# Nanobody mutations against an Apple domain-containing protein

The target was an Apple domain-containing protein from Pseudomonadota.

Target sequence, possibly a single domain of the protein: MIKTFKYSILGALLITIPAFSADMVFEKKENILLKGKISTVKTSKKFRNLEACQALCESRSSCAAFTLDTSKGSCTILKNVSKEVSSSNATSGIKQ

Starting nanobody, numbered sequentially along the chain: EVQLVESGGGVVQPGGSLRLSCAASGFRFRLSNMYWYRQAAGIERELIASISSLGSTKYVDSVKGRFTISRDNSENTMYLQMNSLRAEDTGLYYCAREVLRKGRGGGQKTYWGQGTLVTVSS

Co-folded model of the target and the binder:
């Protein structure tokens, strides 16, 4: 069993920060399609995977969430989330 | 910081009941899918129940009909009602939250609580 422990390193370890990017965390929403104000929809094969769809959202400061819909073959980037809908063909992420 | 704290475990006879709680903090609980896992000695953790942010539930066959997962978003708490307990239900019970993290390579991360022990013995 691997236990994850969070250590506070404030004030002690300013020297060895491997990256300055903030921990951007998405709530993973298995079987959820998100609706809201659409910024972009990508349907090319490059974006039909969770990692690429997530990365697209990360690359845009205005992105609040994304939905990967495998039945439509789409990665949807949202500026806000207004509704969550059950969908067995969708995996989504909401920025925390 | 994200915290998941399980409680409600204990020793119970076969056929008995226990109600587990998972108190959550440090994230928007109402937006998260939540999970119960259990781990018997010498075995890998297994998913036993899940509840979506919309309240949709799923169970593995071995607990279906006996266990009920629920959530109270106003209290940031998930529950597992365990009825008709059997010796094979003995183990550590964990609540979990899955996230997708930014970073080199990206990836899925699971946050775990400390676990609460359930012992079913006569």
């Amino acid at each position: 069993m691997i236990k994850t422990f969070k250590y506070s390193i404030l004030g002690a370890l300013l020297i060895t920060i491997p990256a300055f990017s903030a921990d951007m965390v998405f709530e993973k929403k298995e079987n959820i399609l998100l609706k809201g104000k659409i910024s972009t929809v990508k349907t090319s094969k490059k974006f039909r995977n969770l990692e690429a769809c997530q990365a697209l959202c990360e690359s845009r400061s205005s992105c609040a969430a994304f939905t990967l819909d495998t039945s439509k073959g789409s990665c949807t980037i949202l500026k806000n989330v207004s509704k969550e809908v059950s969908s067995s063909n969708a995996t989504s992420g909401i920025k925390q | 910081e994200v915290q998941l704290v399980e409680s409600g475990g204990g020793v119970v006879q076969p056929g008995g009941s226990l109600r587990l709680s998972c108190a959550a903090s440090g994230f928007r609980f109402r937006l998260s899918n939540m999970y119960w896992y259990r781990q018997a000695a010498g075995i890998e953790r297994e998913l036993i129940a899940s509840i979506s942010s919309l309240g949709s539930t799923k169970y593995v066959d071995s607990v279906k009909g006996r266990f009920t997962i629920s959530r109270d978003n106003s209290e940031n708490t998930m529950y597992l009602q365990m009825n008709s307990l059997r010796a094979e239900d003995t183990g550590l019970y964990y609540c979990a939250r899955e996230v997708l993290r930014k970073g080199r390579g990206g990836g899925q991360k699971t946050y775990w609580g400390q676990g609460t022990l359930v012992t079913v013995s006569s």

Every structure and every verdict on binding below is a prediction drawn from a modeled interface, and none was measured.

## Round 1: Arg97Asn

Arg97Asn, in the nanobody's CDR3 loop, left the prediction essentially unchanged. Arg97 had formed a salt bridge with Glu27 on a target strand, and asparagine made a hydrogen bond to the same residue. A neutral polar partner thus seemed to serve this carboxylate about as well as a charged one. The starting sequence remained the working design.

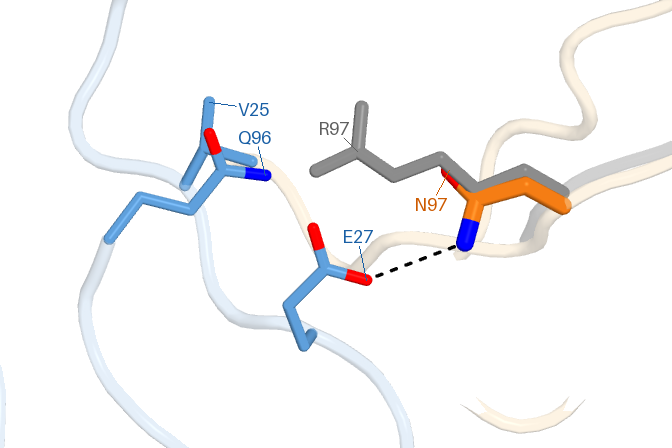
Arg97Asn near target Val25, Glu27 and Gln96, with the old side chain in gray, the new one in orange and the target residues in blue. Only one of the repeated predictions is pictured each time, with dashes for its possible hydrogen bonds; the text counts only contacts that most of the models share.

## Round 2: Gly103Ser

Gly103Ser, further along CDR3, was favored by the calculation. Glycine had made no lasting contact with the target. Serine rested against Gln54 and Ala55 of a target helix and hydrogen-bonded to that helix's Glu58 through both backbone and side chain.

Nearby, binder Gln108 gained packing against target Lys28, while binder Lys102 lost its packing against target Met24 and Glu58. A small hydroxyl side chain can sit close to a helix and donate to a carboxylate, which probably explains the benefit. Ser103 entered the working design.

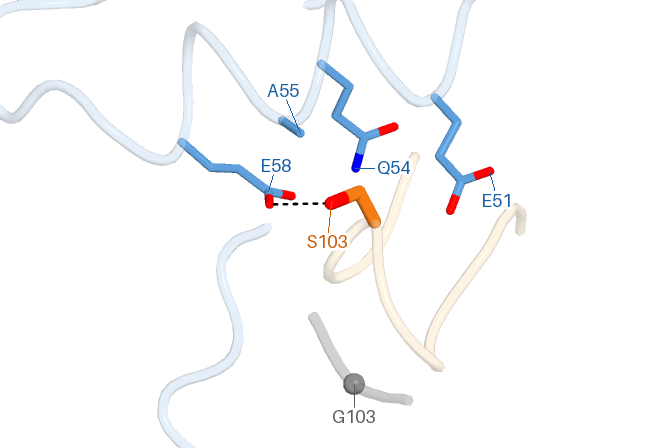
Gly103Ser beside target Glu51, Gln54, Ala55 and Glu58, with the previous binder superimposed on the new pose.

## Round 3: Lys102Ala

For Lys102Ala in CDR3, the predicted effect was negative. Alanine preserved the backbone hydrogen bond to the main chain of target Met24 and even added packing against Met24 and Glu58. The losses lay elsewhere. Binder Arg101 gave up a salt bridge to target Asp23, and target Lys28 lost its backbone pairing with binder Glu98 and its packing with binder Gln108. Lysine may therefore have supported the arrangement of the wider loop, and it was retained.

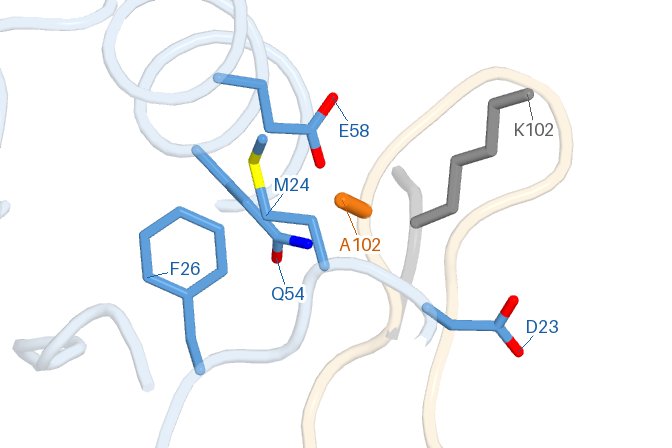
Lys102Ala with target Asp23, Met24, Phe26, Gln54 and Glu58.

## Round 4: Asn33Asp

The CDR1 mutation Asn33Asp made no appreciable difference to the prediction. Asn33 had packed against target Lys29 and hydrogen-bonded to it, whereas aspartate formed a salt bridge with that lysine. Binder Arg28 also moved its hydrogen bond from the backbone of target Gln96 to that of Lys95. The two side chains are nearly identical in shape, and the cost of removing water from a charge may have offset the new attraction. The working design kept Asn33.

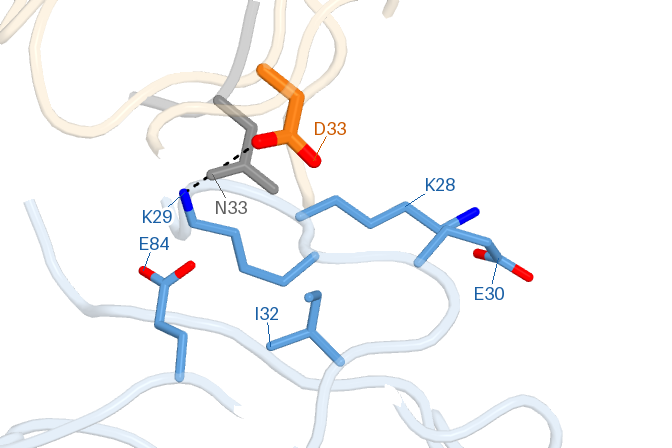
Asn33Asp among target Lys28, Lys29, Glu30, Ile32 and Glu84.

## Round 5: Glu98His

Glu98His in CDR3 made the nanobody more likely to bind, by the model. Glutamate had met target Lys28 through a hydrogen bond between their backbones. Histidine kept that bond and also packed against the lysine. Its flat ring plausibly offered a better surface for the long lysine side chain, even though a complementary negative charge was removed. His98 was carried forward alongside Ser103.

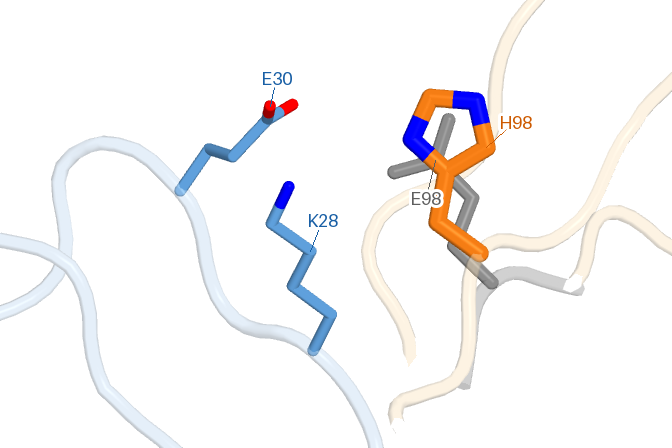
Glu98His next to target Lys28 and Glu30.

## Round 6: Arg97Tyr

Arg97Tyr in CDR3 was disfavored by the calculation. The salt bridge to target Glu27 gave way to packing against that residue and a hydrogen bond to target Gln96. Binder Ser32 also stopped packing against Glu27. Read together with the tolerated asparagine, this suggested that position 97 benefits from a polar bond to Glu27, which the aromatic ring did not replace. Arg97 stayed.

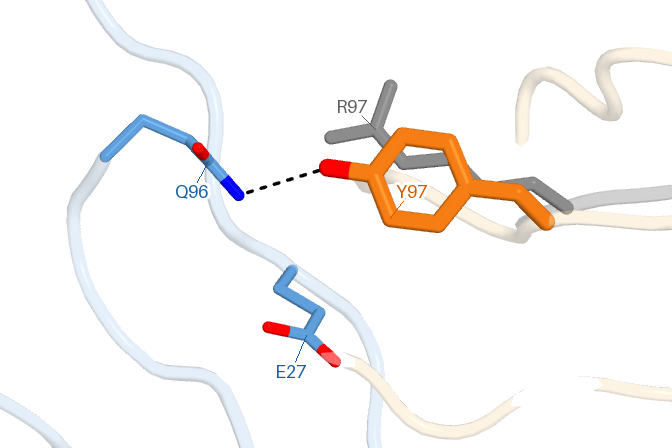
Arg97Tyr with target Glu27 and Gln96.

## Round 7: Asn33Tyr

With Asn33Tyr in CDR1, the model rated binding as less likely. In the working design at this stage, Asn33 hydrogen-bonded to the backbone of target Glu30. Tyrosine exchanged that bond for packing against target Lys29 and Ile32, and neighboring binder Ser32 lost its hydrogen bond to target Glu27. The ring was probably too bulky for a site that had accepted both asparagine and aspartate. The mutation was set aside.

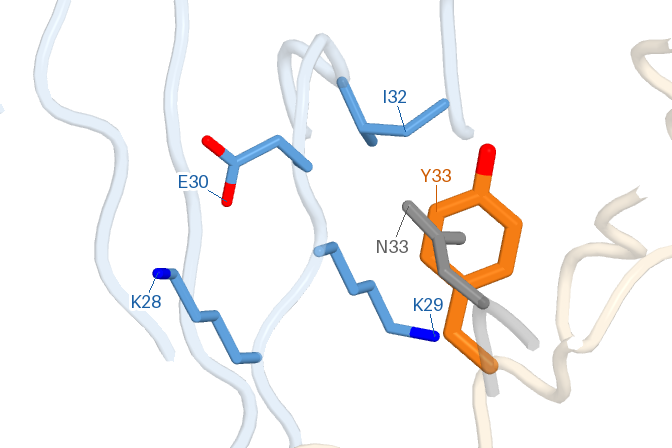
Asn33Tyr alongside target Lys28, Lys29, Glu30 and Ile32.

## Round 8: Ser103Met

The predicted effect of Ser103Met in CDR3 was strongly negative. Methionine found no stable contact, so the packing against target Gln54 and Ala55 and the hydrogen bonds to Glu58 all disappeared. Binder Ser32 also lost its packing against target Glu27. Methionine lacks a hydroxyl and may be too long to let the loop lie against the helix, an interpretation consistent with the earlier advantage of serine over glycine. Ser103 remained in place.

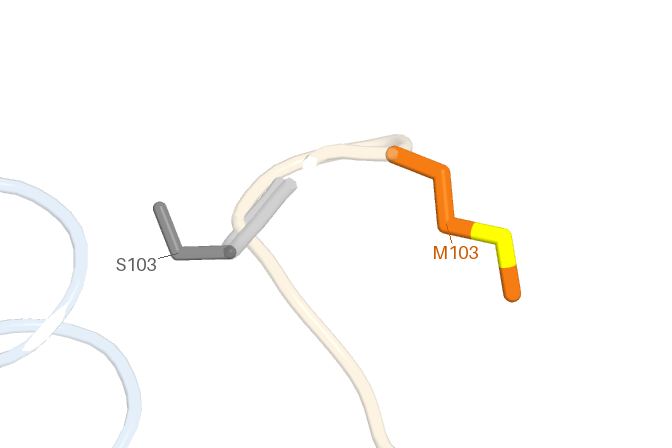
Ser103Met with the previous binder superimposed on the new pose and no target residue near enough to be drawn.

## Round 9: Ser32Leu

For Ser32Leu in CDR1, the predicted effect was positive. Serine had both hydrogen-bonded to target Glu27 and packed against it, while leucine kept only the packing. Binder Leu100 also lost its packing against target Phe26.

These contact changes do not explain the improvement. Leucine may have covered more of the glutamate's hydrocarbon stem, with binder Arg97 available to satisfy the charge. Leu32 joined the working design.

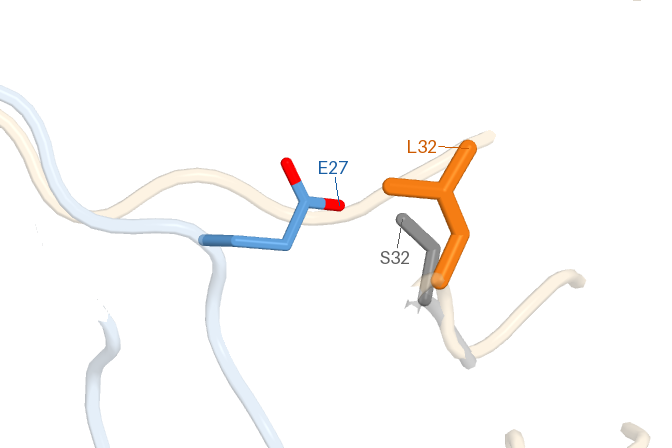
Ser32Leu beside target Glu27, with the previous binder overlaid on the new pose.

## Round 10: Tyr111Val

Tyr111Val, at the end of CDR3, was favored by the calculation. Tyrosine had made no persistent target contact, and valine only grazed target Met24. The larger changes occurred earlier in the loop. Binder Val99 shifted its packing from target Val25 to Met24, while binder Leu100 gained a main-chain hydrogen bond with Val25 and recovered its packing against Phe26.

The benefit was probably indirect, with removal of the ring letting CDR3 settle along the target strand. Val111 was adopted.

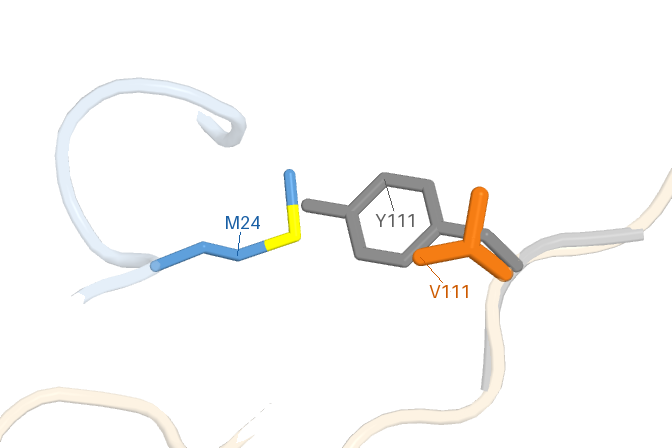
Tyr111Val and target Met24.

## Round 11: Ser52Met

Ser52Met in CDR2 left the nanobody less likely to bind, by the model. Serine had only brushed target Ile32, and methionine made similarly marginal contact with target Glu30. Binder Leu31 gained packing against target Ile94, but packing was lost between binder Asn33 and target Lys29 and between binder Lys102 and target Val25. The longer side chain seemed to disturb existing contacts while contributing little of its own. Ser52 was kept.

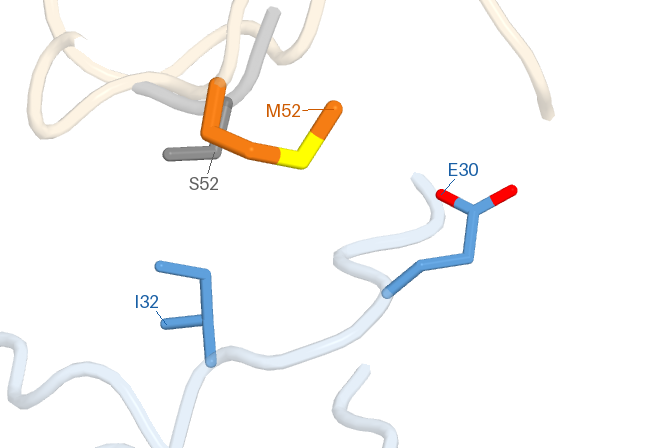
Ser52Met near target Glu30 and Ile32.

## Round 12: Arg101Leu

Arg101Leu in CDR3 was neither favored nor disfavored. Both residues hydrogen-bonded to target Gln54 through the binder backbone, and leucine added packing against target Met24. That such different side chains fared alike suggested that the main chain supplied the important contact here. The working design retained Arg101.

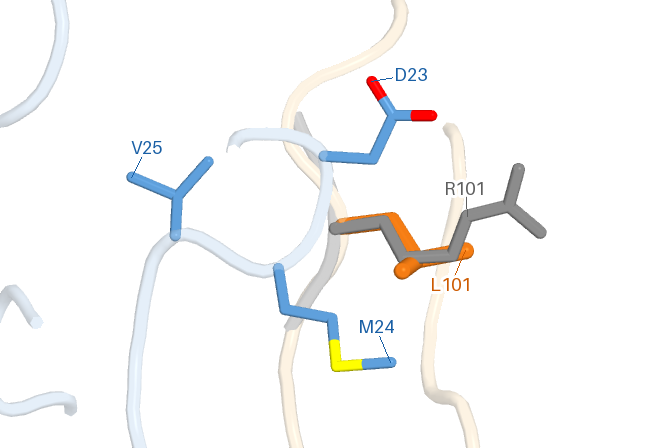
Arg101Leu with target Asp23, Met24 and Val25.

## Round 13: Val111Ile

The predicted effect of Val111Ile in CDR3 was neutral. Valine's faint contact with target Met24 disappeared, and isoleucine established no lasting replacement. This supported the view that the earlier gain at this position came from exchanging tyrosine for a smaller aliphatic residue, with the touch on Met24 mattering little. Val111 stayed.

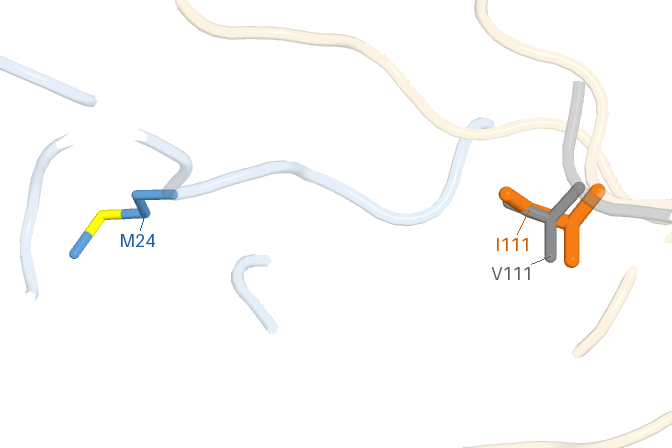
Val111Ile and target Met24.

## Round 14: Leu100Arg

Leu100Arg in CDR3 was heavily disfavored by the calculation. Leucine had paired its backbone with those of target Val25 and Phe26 while nestling among target Phe26, Lys28, Leu50, Gln54 and Phe66. The arginine variant could not be placed reliably on the target, so no contacts could be assigned to it.

The likeliest reading is that this largely hydrophobic pocket between strands and helix could not accommodate a long, charged side chain. Leu100 was retained.

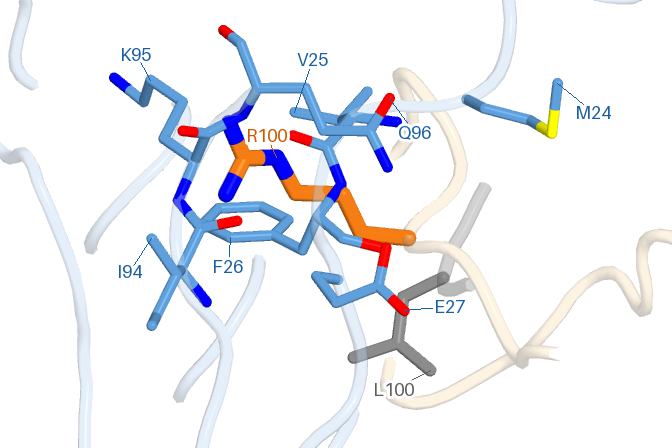
Leu100Arg overlaid on the earlier design's pose, with target Met24 through Glu27 and Ile94 through Gln96.

## Round 15: Tyr35Lys

With Tyr35Lys in CDR1, predicted binding was about the same. Tyrosine's hydrogen bond to target Glu30 became a salt bridge, and binder Asn33 gained a hydrogen bond to that glutamate. As at binder positions 33 and 97, an ion pair appeared to offer no clear advantage over a neutral hydrogen bond. Tyr35 remained in the working design.

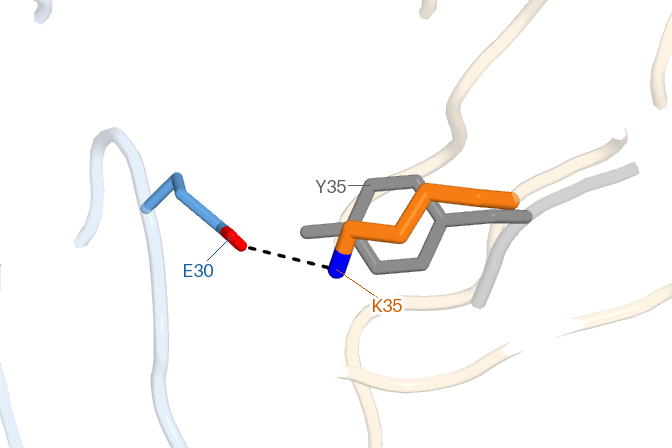
Tyr35Lys beside target Glu30.

## Round 16: Asn33Thr

Asn33Thr in CDR1 made the nanobody far less likely to bind, by the model. Asparagine had packed against target Lys29 and hydrogen-bonded to the backbone of Glu30. Threonine merely skimmed target Glu27, Lys28 and Lys29, and binder His98 lost a hydrogen bond to Glu30.

Threonine is small and polar, but it branches close to the backbone and has a shorter reach. Since aspartate was tolerated and tyrosine was not, the site seemed to select for the length and shape of asparagine. Asn33 was kept.

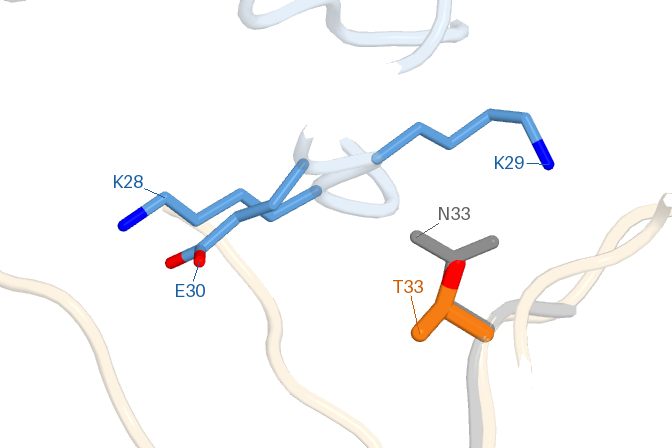
Asn33Thr with target Lys28, Lys29 and Glu30, the previous binder being superimposed on the new pose.

## The resulting design

The highest-ranked design of the series carried Ser32Leu + Glu98His + Gly103Ser + Tyr111Val. The calculation favored it by a wide margin over the starting nanobody, and its interface was predicted with confidence.

Final sequence: EVQLVESGGGVVQPGGSLRLSCAASGFRFRLLNMYWYRQAAGIERELIASISSLGSTKYVDSVKGRFTISRDNSENTMYLQMNSLRAEDTGLYYCARHVLRKSRGGGQKTVWGQGTLVTVSS

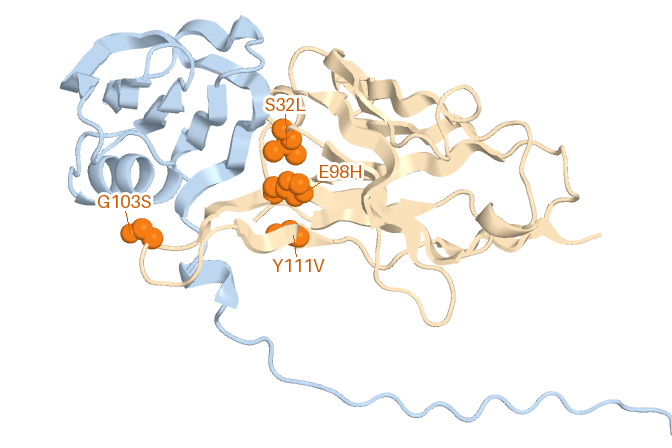
The whole final complex, with the target in pale blue, the binder in pale orange and the side chains that differ from the start as orange spheres.

## What the predictions favor against this target

The predictions favored a CDR3 that lay along the target strand from Val25 to Lys28 and reached the adjacent helix. Its anchor was binder Leu100, a hydrophobic side chain seated among target Phe26, Leu50 and Phe66. Around it, the model preferred histidine at binder position 98 against target Lys28, lysine over alanine at 102, and a small hydrogen-bonding serine at 103 facing target Glu58. Position 101 accepted arginine or leucine, and position 111 did better with valine or isoleucine than with tyrosine.

The target's charged strand residues were served by a polar partner for Glu27 at binder position 97, an asparagine-shaped residue at 33 near Lys29, and a hydrogen-bond donor at 35 for Glu30. Leucine was preferred to serine at 32. In CDR2, Ser53 hydrogen-bonded to target Lys29 and Glu84, and Leu54 covered target Ile32 and Glu84 through Ser86, although neither binder position was varied.

The predictions argued against arginine in the pocket at 100, methionine at 103 or 52, threonine or tyrosine at 33, and tyrosine at 97. They gave no clear reward for turning a hydrogen bond into a salt bridge, and they generally favored side chains whose size and shape preserved the hydrogen bonds to the target's backbone.